# Nanobody variants against an Mrr-like N-terminal domain

The target is a bacterial protein containing a restriction system Mrr-like N-terminal domain, and the sequence studied may be just one domain of it.

Target sequence: MPIPDYQTLMLPLLRLAGDAQEHRFRDAVEQLAVEFGISDEERSAMLPSGTAPLFDNRVGWARTYLKQAALIESRKRGVFRITPTGAELLSKNPSPLLSHNLSLP

Starting nanobody: EVQLVESGGGVVQPGGSLRLSCAASGFTVSEPPLYWYRQAAGIERELIASIFLKDDTLYVDSVKGRFTISRDNSENTMYLQMNSLRAEDTGLYYCAALILVEDDGPLLAVKYWGQGTLVTVSS

Here is the predicted structure of the unmutated complex.
Amino acid sequence: MPIPDYQTLMLPLLRLAGDAQEHRFRDAVEQLAVEFGISDEERSAMLPSGTAPLFDNRVGWARTYLKQAALIESRKRGVFRITPTGAELLSKNPSPLLSHNLSLP
Amino acid sequence: EVQLVESGGGVVQPGGSLRLSCAASGFTVSEPPLYWYRQAAGIERELIASIFLKDDTLYVDSVKGRFTISRDNSENTMYLQMNSLRAEDTGLYYCAALILVEDDGPLLAVKYWGQGTLVTVSS
């Protein structure tokens, strides 16, 4: 299975935070890897620079876009939670358009 | 260590062209979003051009159609092609990159800046 791009990961990441609990970024990476069936080999694939695993980086960008859109927040390092705005978005059963409506500044 | 180094600034007449370069080290230019900013004297630094993760681009209205942002993985360099230059384009031009870094834990988005290269458009 090809490694999903950051846009594909955004809504699943937001849904993962939908229980309104604090979530560790590293736990979210593992949970999404299971959800998308990412193999151990795919998990080890690196960015061209060799600085980070590709999948981890893409989950990181998904989180960054959600944070920029104020759908999640982070009150301490390495954790995040859904905001009231993010919870409201989820309650509307959003379609794949979520990935198109968010962009970095 | 992440570094960005601008070059290619100089003095040019109105209507002229100039190409700015932003040489990167510590990452590959294809990996993150990249940006050009400019700052005229007495004015806040202004974002003028962006190239995003999927190579889609965005320009402010004042440069659209005249400026082109691009990147070249073989040279690990980002460029800004500036055509039809005007006196109002005079300023200090900065490149920037938004990079996810592991700072003793989670990946955090950090913006890195170059030192700037001066462009002067005058007769």
């Amino acid at each position: 299975m090809p490694i999903p791009d950051y846009q594909t990961l955004m809504l699943p990441l937001l849904r993962l935070a939908g229980d309104a609990q604090e979530h560790r970024f590293r736990d979210a990476v593992e949970q999404l890897a299971v959800e998308f069936g990412i193999s151990d080999e795919e998990r080890s694939a690196m960015l061209p620079s060799g600085t980070a695993p590709l999948f981890d980086n893409r989950v990181g960008w998904a989180r960054t876009y959600l944070k920029q859109a104020a759908l999640i927040e982070s009150r301490k390092r390495g954790v995040f939670r859904i905001t009231p705005t993010g919870a409201e978005l989820l309650s509307k059963n959003p379609s794949p358009l979520l990935s198109h409506n968010l962009s970095l500044p | 260590e992440v570094q960005l180094v601008e070059s290619g600034g100089g003095v040019v007449q109105p209507g002229g062209s100039l190409r700015l370069s932003c040489a990167a080290s510590g990452f590959t230019v294809s990996e993150p979003p990249l940006y050009w900013y400019r700052q005229a004297a007495g004015i806040e630094r202004e974002l003028i051009a962006s190239i995003f993760l999927k190579d889609d681009t965005l320009y402010v209205d004042s440069v659209k159609g005249r400026f082109t942002i691009s990147r070249d993985n073989s040279e690990n360099t980002m460029y800004l092609q500036m055509n039809s230059l005007r006196a109002e384009d005079t300023g200090l031009y900065y490149c920037a990159a938004l990079i996810l870094v592991e700072d003793d834990g989670p990946l955090l988005a950090v913006k890195y800046w170059g030192q700037g290269t001066l462009v002067t458009v005058s007769s």

The site spans helices and loops. The target's helices present aromatic Y6, F25 and W61 along with basic R26 and R63, while its loops supply L47, S49, R77 and L104. Both chains are numbered sequentially, without an antibody scheme.

All structures are computed, and each reported effect rests on a model's assessment of the predicted interface rather than on a measurement. Each mutant is made from, and compared with, the incumbent, the best design so far.

## P106->S

In the binder's CDR3, P106->S is predicted to be beneficial. Proline rests against target R77 and G78, whereas serine only grazes F25, R63 and G78. These lighter contacts do not explain the gain, though a small, flexible residue may let the loop settle better. The mutation is carried forward.

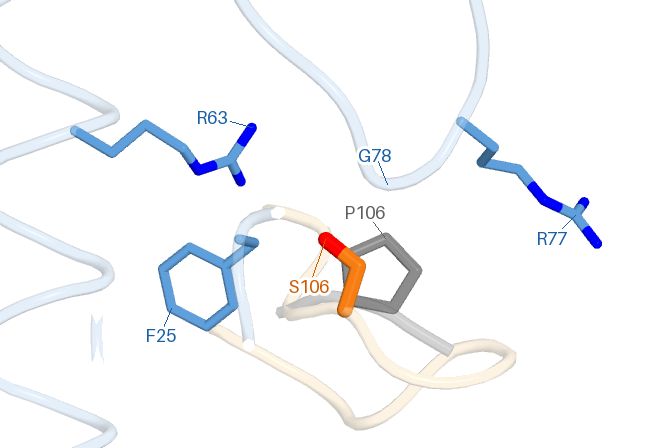
P106->S beside target F25, R63, R77 and G78, with the old side chain gray, the new one orange and target residues blue. The close-ups each come from a single predicted structure, whose polar contacts are dashed; only those that persist from model to model count as bonds in the text.

## E31->R

The CDR1 mutation E31->R is predicted to be severely damaging. Glutamate lies along target L47, P48 and S49, hydrogen bonding to the side chain and backbone of S49. The arginine mutant cannot be placed reliably, perhaps because a long cationic donor cannot replace a hydrogen bond acceptor. E31 stays.

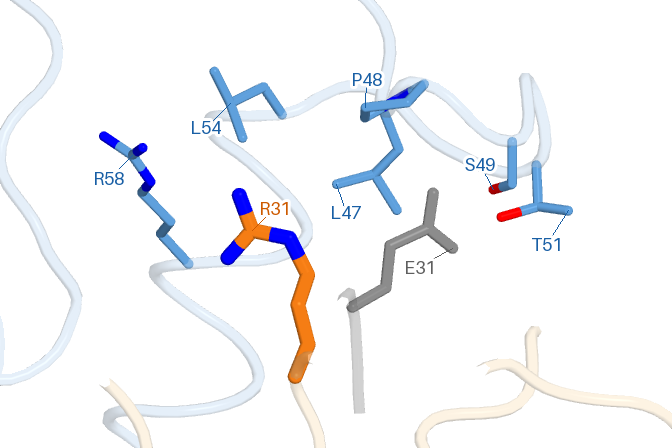
E31->R near target L47, P48, S49 and T51.

## Y35->L

Y35->L, also in CDR1, is predicted to be very harmful and is dropped. Tyrosine merely brushes target L104, yet with leucine no dependable binding arrangement emerges. So slight a contact cannot account for the loss.

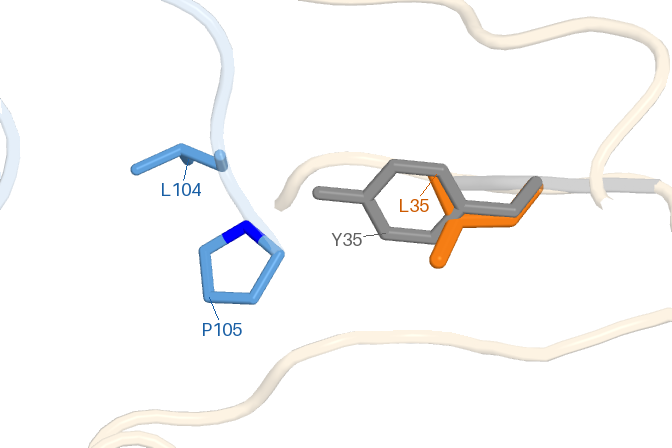
Y35->L, laid onto the incumbent's pose, beside target L104 and P105.

## S106->L

S106->L is predicted to be strongly deleterious. Serine sits lightly against target F25, R63 and G78, while the leucine mutant's position on the target is uncertain. A bulky hydrophobic group may fit this part of CDR3 poorly, and serine remains.

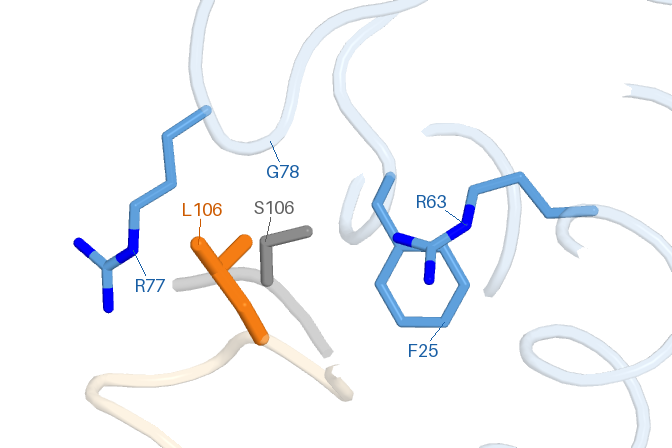
S106->L with target F25, R63, R77 and G78.

## P32->N and L108->E

Together, P32->N in CDR1 and L108->E in CDR3 are predicted to be advantageous. Binder residue 32 skims target W61 before and after. L108 has no stable partner, but glutamate forms a salt bridge with target R63. Elsewhere, binder D56 gains contact with target H100, and binder E31 loses target P48. The charge pair is a plausible cause, although neither mutation is tested alone. Both enter the incumbent.

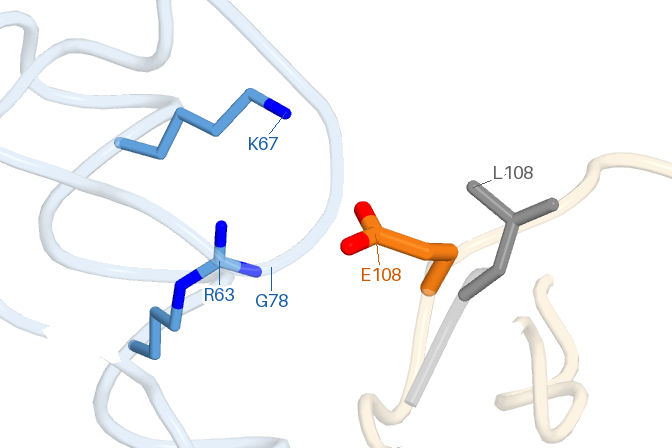
L108->E with target R63, K67 and G78.

## L100->I

In CDR3, L100->I is predicted to be highly damaging. Leucine fits against target N57, G60 and W61; isoleucine loses N57. Binder contacts with target F25, H100 and P105 also disappear, although E108 reaches target R77. Branching next to the backbone may prevent a close fit over the helix at G60. Leucine is retained.

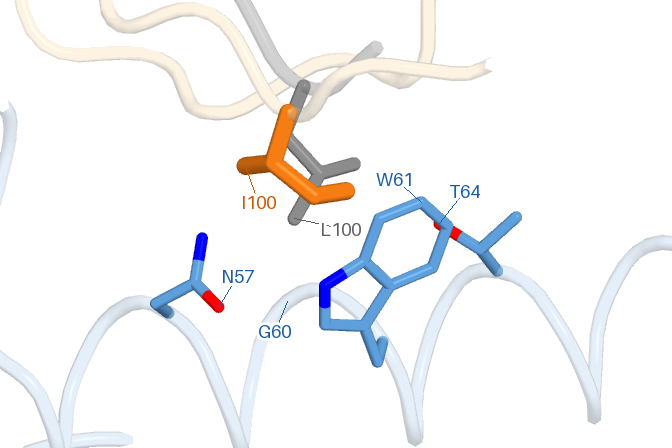
L100->I against target N57, G60, W61 and T64.

## S106->I

S106->I is predicted to be harmful and is not kept. The incumbent's serine now leans on target F25, whereas isoleucine lies against R77 and G78. Binder D103 and E108 also gain contacts with target R77, while binder D56 loses target H100. Taken with proline and leucine, this suggests a preference for a small polar residue over added hydrophobic surface.

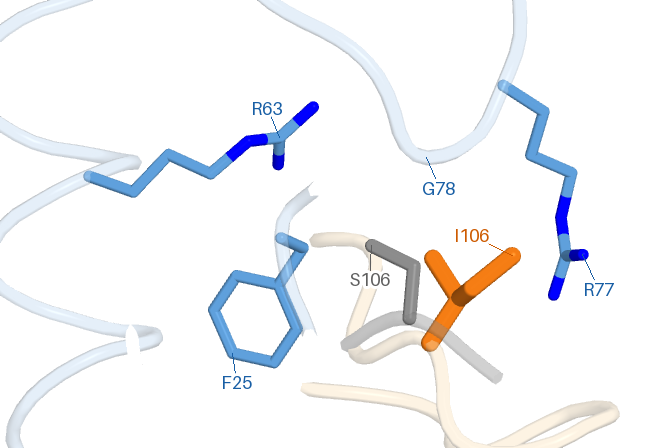
S106->I among target F25, R63, R77 and G78.

## N32->W

The mutation N32->W is predicted to be markedly deleterious. Asparagine scarcely meets target W61, while tryptophan presses against both L47 and W61. Meanwhile, binder L53 loses target Y6 and W61, suggesting that the large indole makes its contacts at the expense of CDR2. N32 stays.

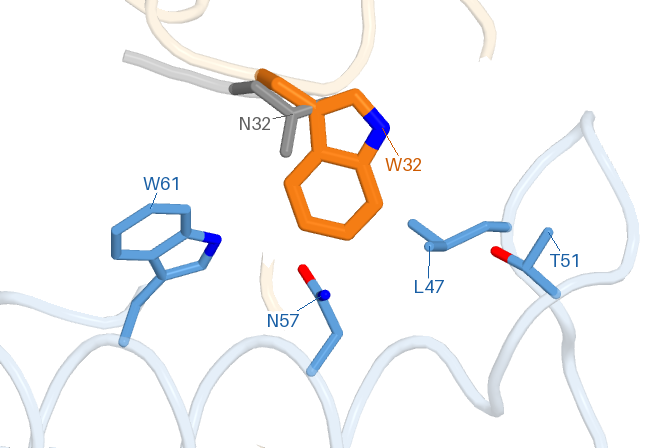
N32->W near target L47, T51, N57 and W61.

## K54->N

In CDR2, K54->N is predicted to be neutral. Lysine's salt bridge with target D5 gives way to glancing contacts with Y6, Q7 and S99. The bridge appears dispensable, as charge pairs exposed to water often are. The incumbent stands.

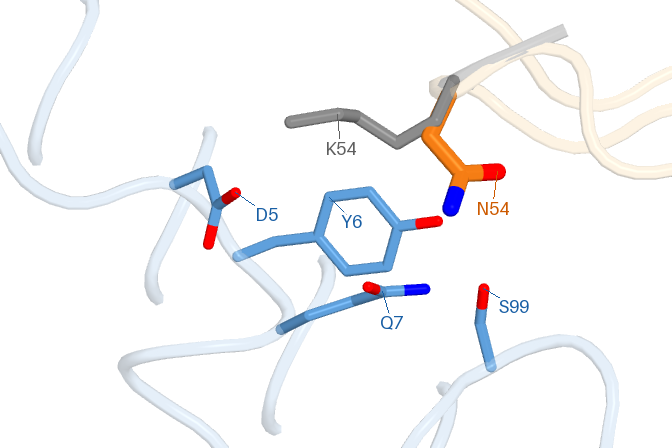
K54->N with target D5, Y6, Q7 and S99.

## E31->V and L58->Q

Combining E31->V with the CDR2 mutation L58->Q is predicted to be very harmful. Valine cannot make glutamate's hydrogen bonds to target S49, and it leaves L47 for a faint contact with W61. At binder position 58, light contact with target H100 and N101 shrinks to N101 alone. The lost hydrogen bonds are the likelier cause, consistent with E31->R, but the pair does not separate the effects. Neither mutation is kept.

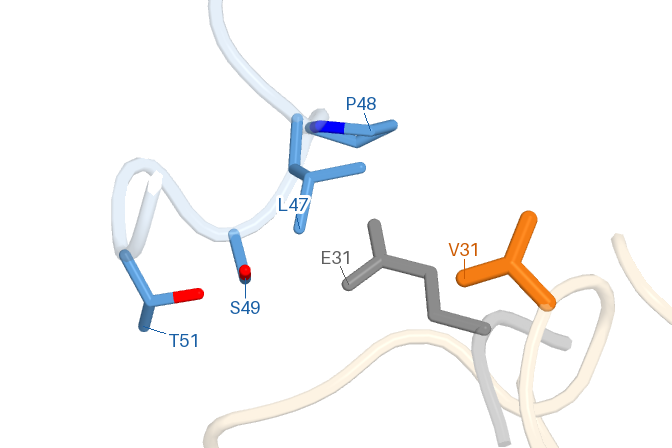
E31->V beside target L47, P48, S49 and T51.

## F52->L

F52->L, in CDR2, is predicted to be tolerated, without benefit. Phenylalanine only fringes target Y65, H100 and L102, and leucine keeps just a trace of contact with Y65. The ring seems to contribute little, and the incumbent is unchanged.

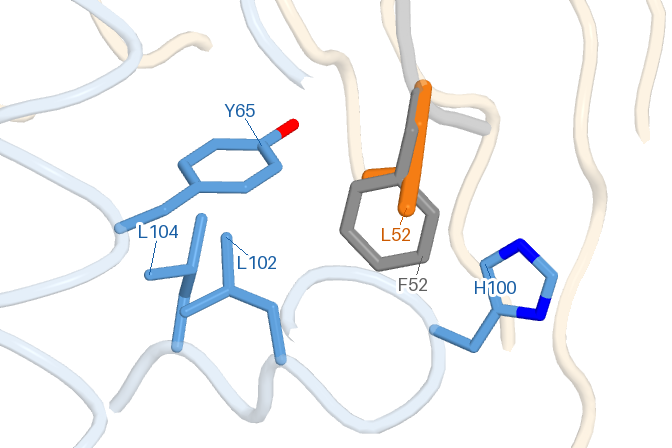
F52->L near target Y65, H100, L102 and L104.

## F52->G

Removing the side chain through F52->G is predicted to be helpful. Glycine makes no lasting contact in place of the ring's marginal ones, but binder K54 now reaches target Y6, while binder D56 leaves target H100. Since leucine brings no gain, CDR2 may need much more room or backbone freedom to adjust. G52 joins the incumbent.

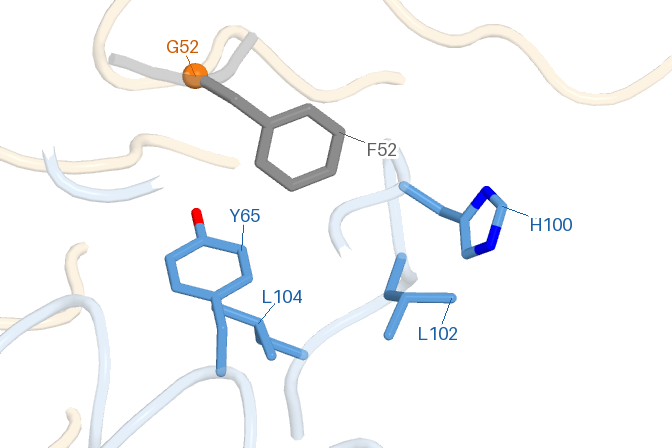
F52->G with target Y65, H100, L102 and L104.

## L53->D

At the neighboring position, L53->D is predicted to be harmless. Leucine contacts target Y6 and W61, and aspartate keeps only Y6. Binder K54, L98 and K111 also lose interactions with target Y6, L104 and P105, respectively. The contacts do not explain why this costs so little. With no gain, L53 stays.

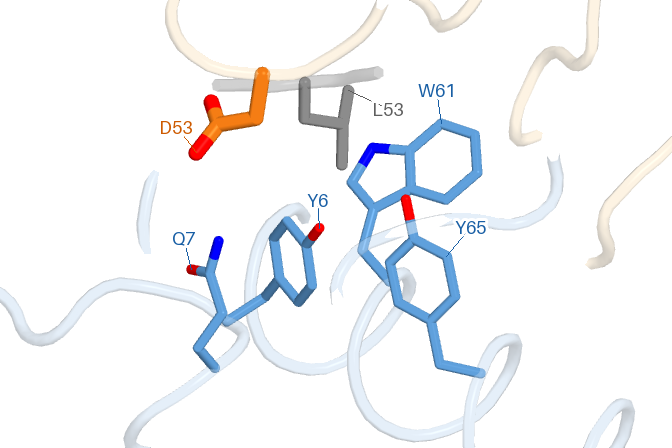
L53->D beside target Y6, Q7, W61 and Y65.

## T57->H

The CDR2 mutation T57->H is predicted to be neutral. Neither side chain engages the target consistently, which fits the outcome, although binder L53 picks up target Y65. Threonine remains.

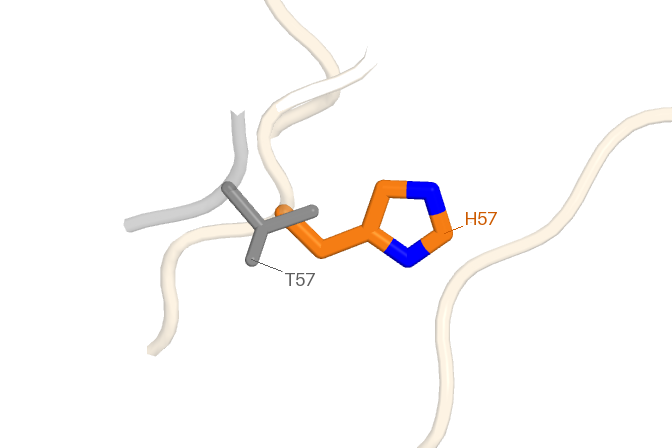
T57->H, with no target residue close enough to draw.

## L58->Q and K111->M

The pair L58->Q and K111->M is predicted to be tolerated, but offers no advantage and is not adopted. Binder L58 rests on target N101, and K111 in CDR3 both touches target P105 and hydrogen bonds to its backbone. Neither replacement holds a steady contact, so these interactions appear optional. This also points toward E31->V as the source of the earlier pair's loss.

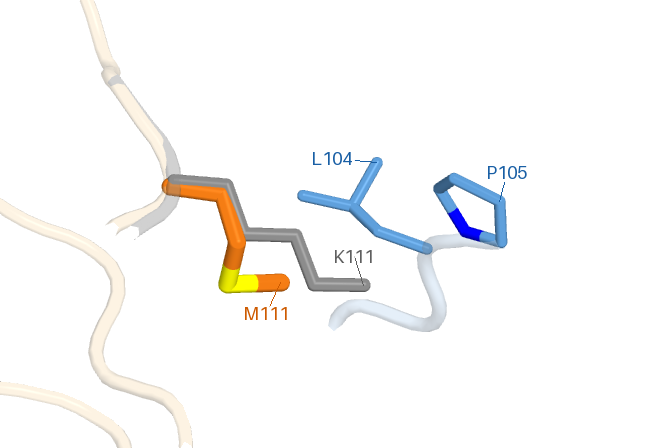
K111->M near target L104 and P105.

## Y35->L on the current incumbent

Made again here, Y35->L is predicted to be neutral, and tyrosine stays. Both side chains lie against target L104, though binder L98 loses that contact in the mutant. The same mutation fares far worse before P32->N, L108->E and F52->G are present, so the improved interface may better absorb a local disturbance.

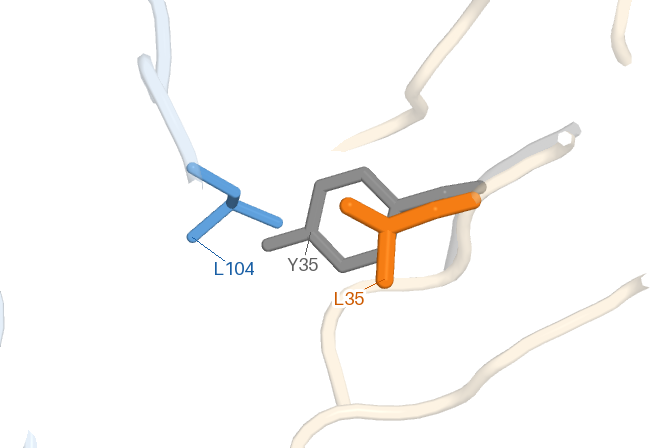
Y35->L beside target L104.

## The resulting design

The best design carries P32->N, F52->G, P106->S and L108->E. Its interface is confidently modelled and is predicted to be far better than the starting one.

Final sequence: EVQLVESGGGVVQPGGSLRLSCAASGFTVSENPLYWYRQAAGIERELIASIGLKDDTLYVDSVKGRFTISRDNSENTMYLQMNSLRAEDTGLYYCAALILVEDDGSLEAVKYWGQGTLVTVSS

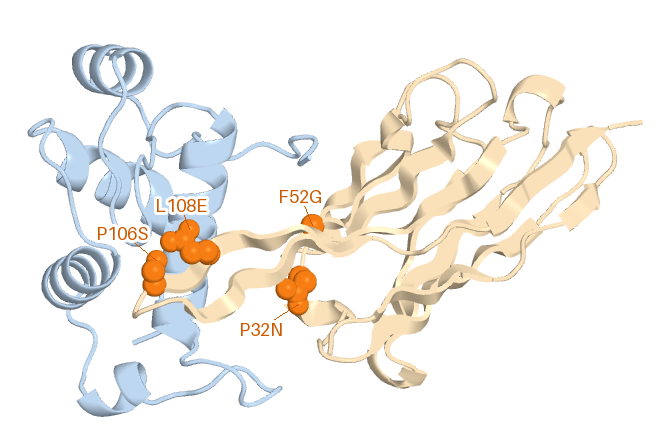
The final complex, with the target pale blue, the binder pale orange and side chains that differ from the start as orange spheres.

## What this target wants from a binder

The predictions favor hydrophobic cover for target W61, supplied by binder P33, L53, L98 and L100. Shape matters at 100, where leucine is much preferred to isoleucine, whereas 53 accepts aspartate. They also favor glutamate at binder 31, hydrogen bonding to target S49.

In CDR3, the preferred arrangement places a small polar residue at 106 and leucine at 107 against target F25. Acidic D103 and E108 pair with target R77 and R63, although their individual contributions are untested. In CDR2, glycine is favored at 52.

Binder positions 54, 57, 58 and 111 accept the substitutions tried, while tolerance at 35 depends on the surrounding design. The predictions argue against giving up the carboxylate at 31, placing tryptophan at 32, branching near the backbone at 100, or adding hydrophobic bulk at 106.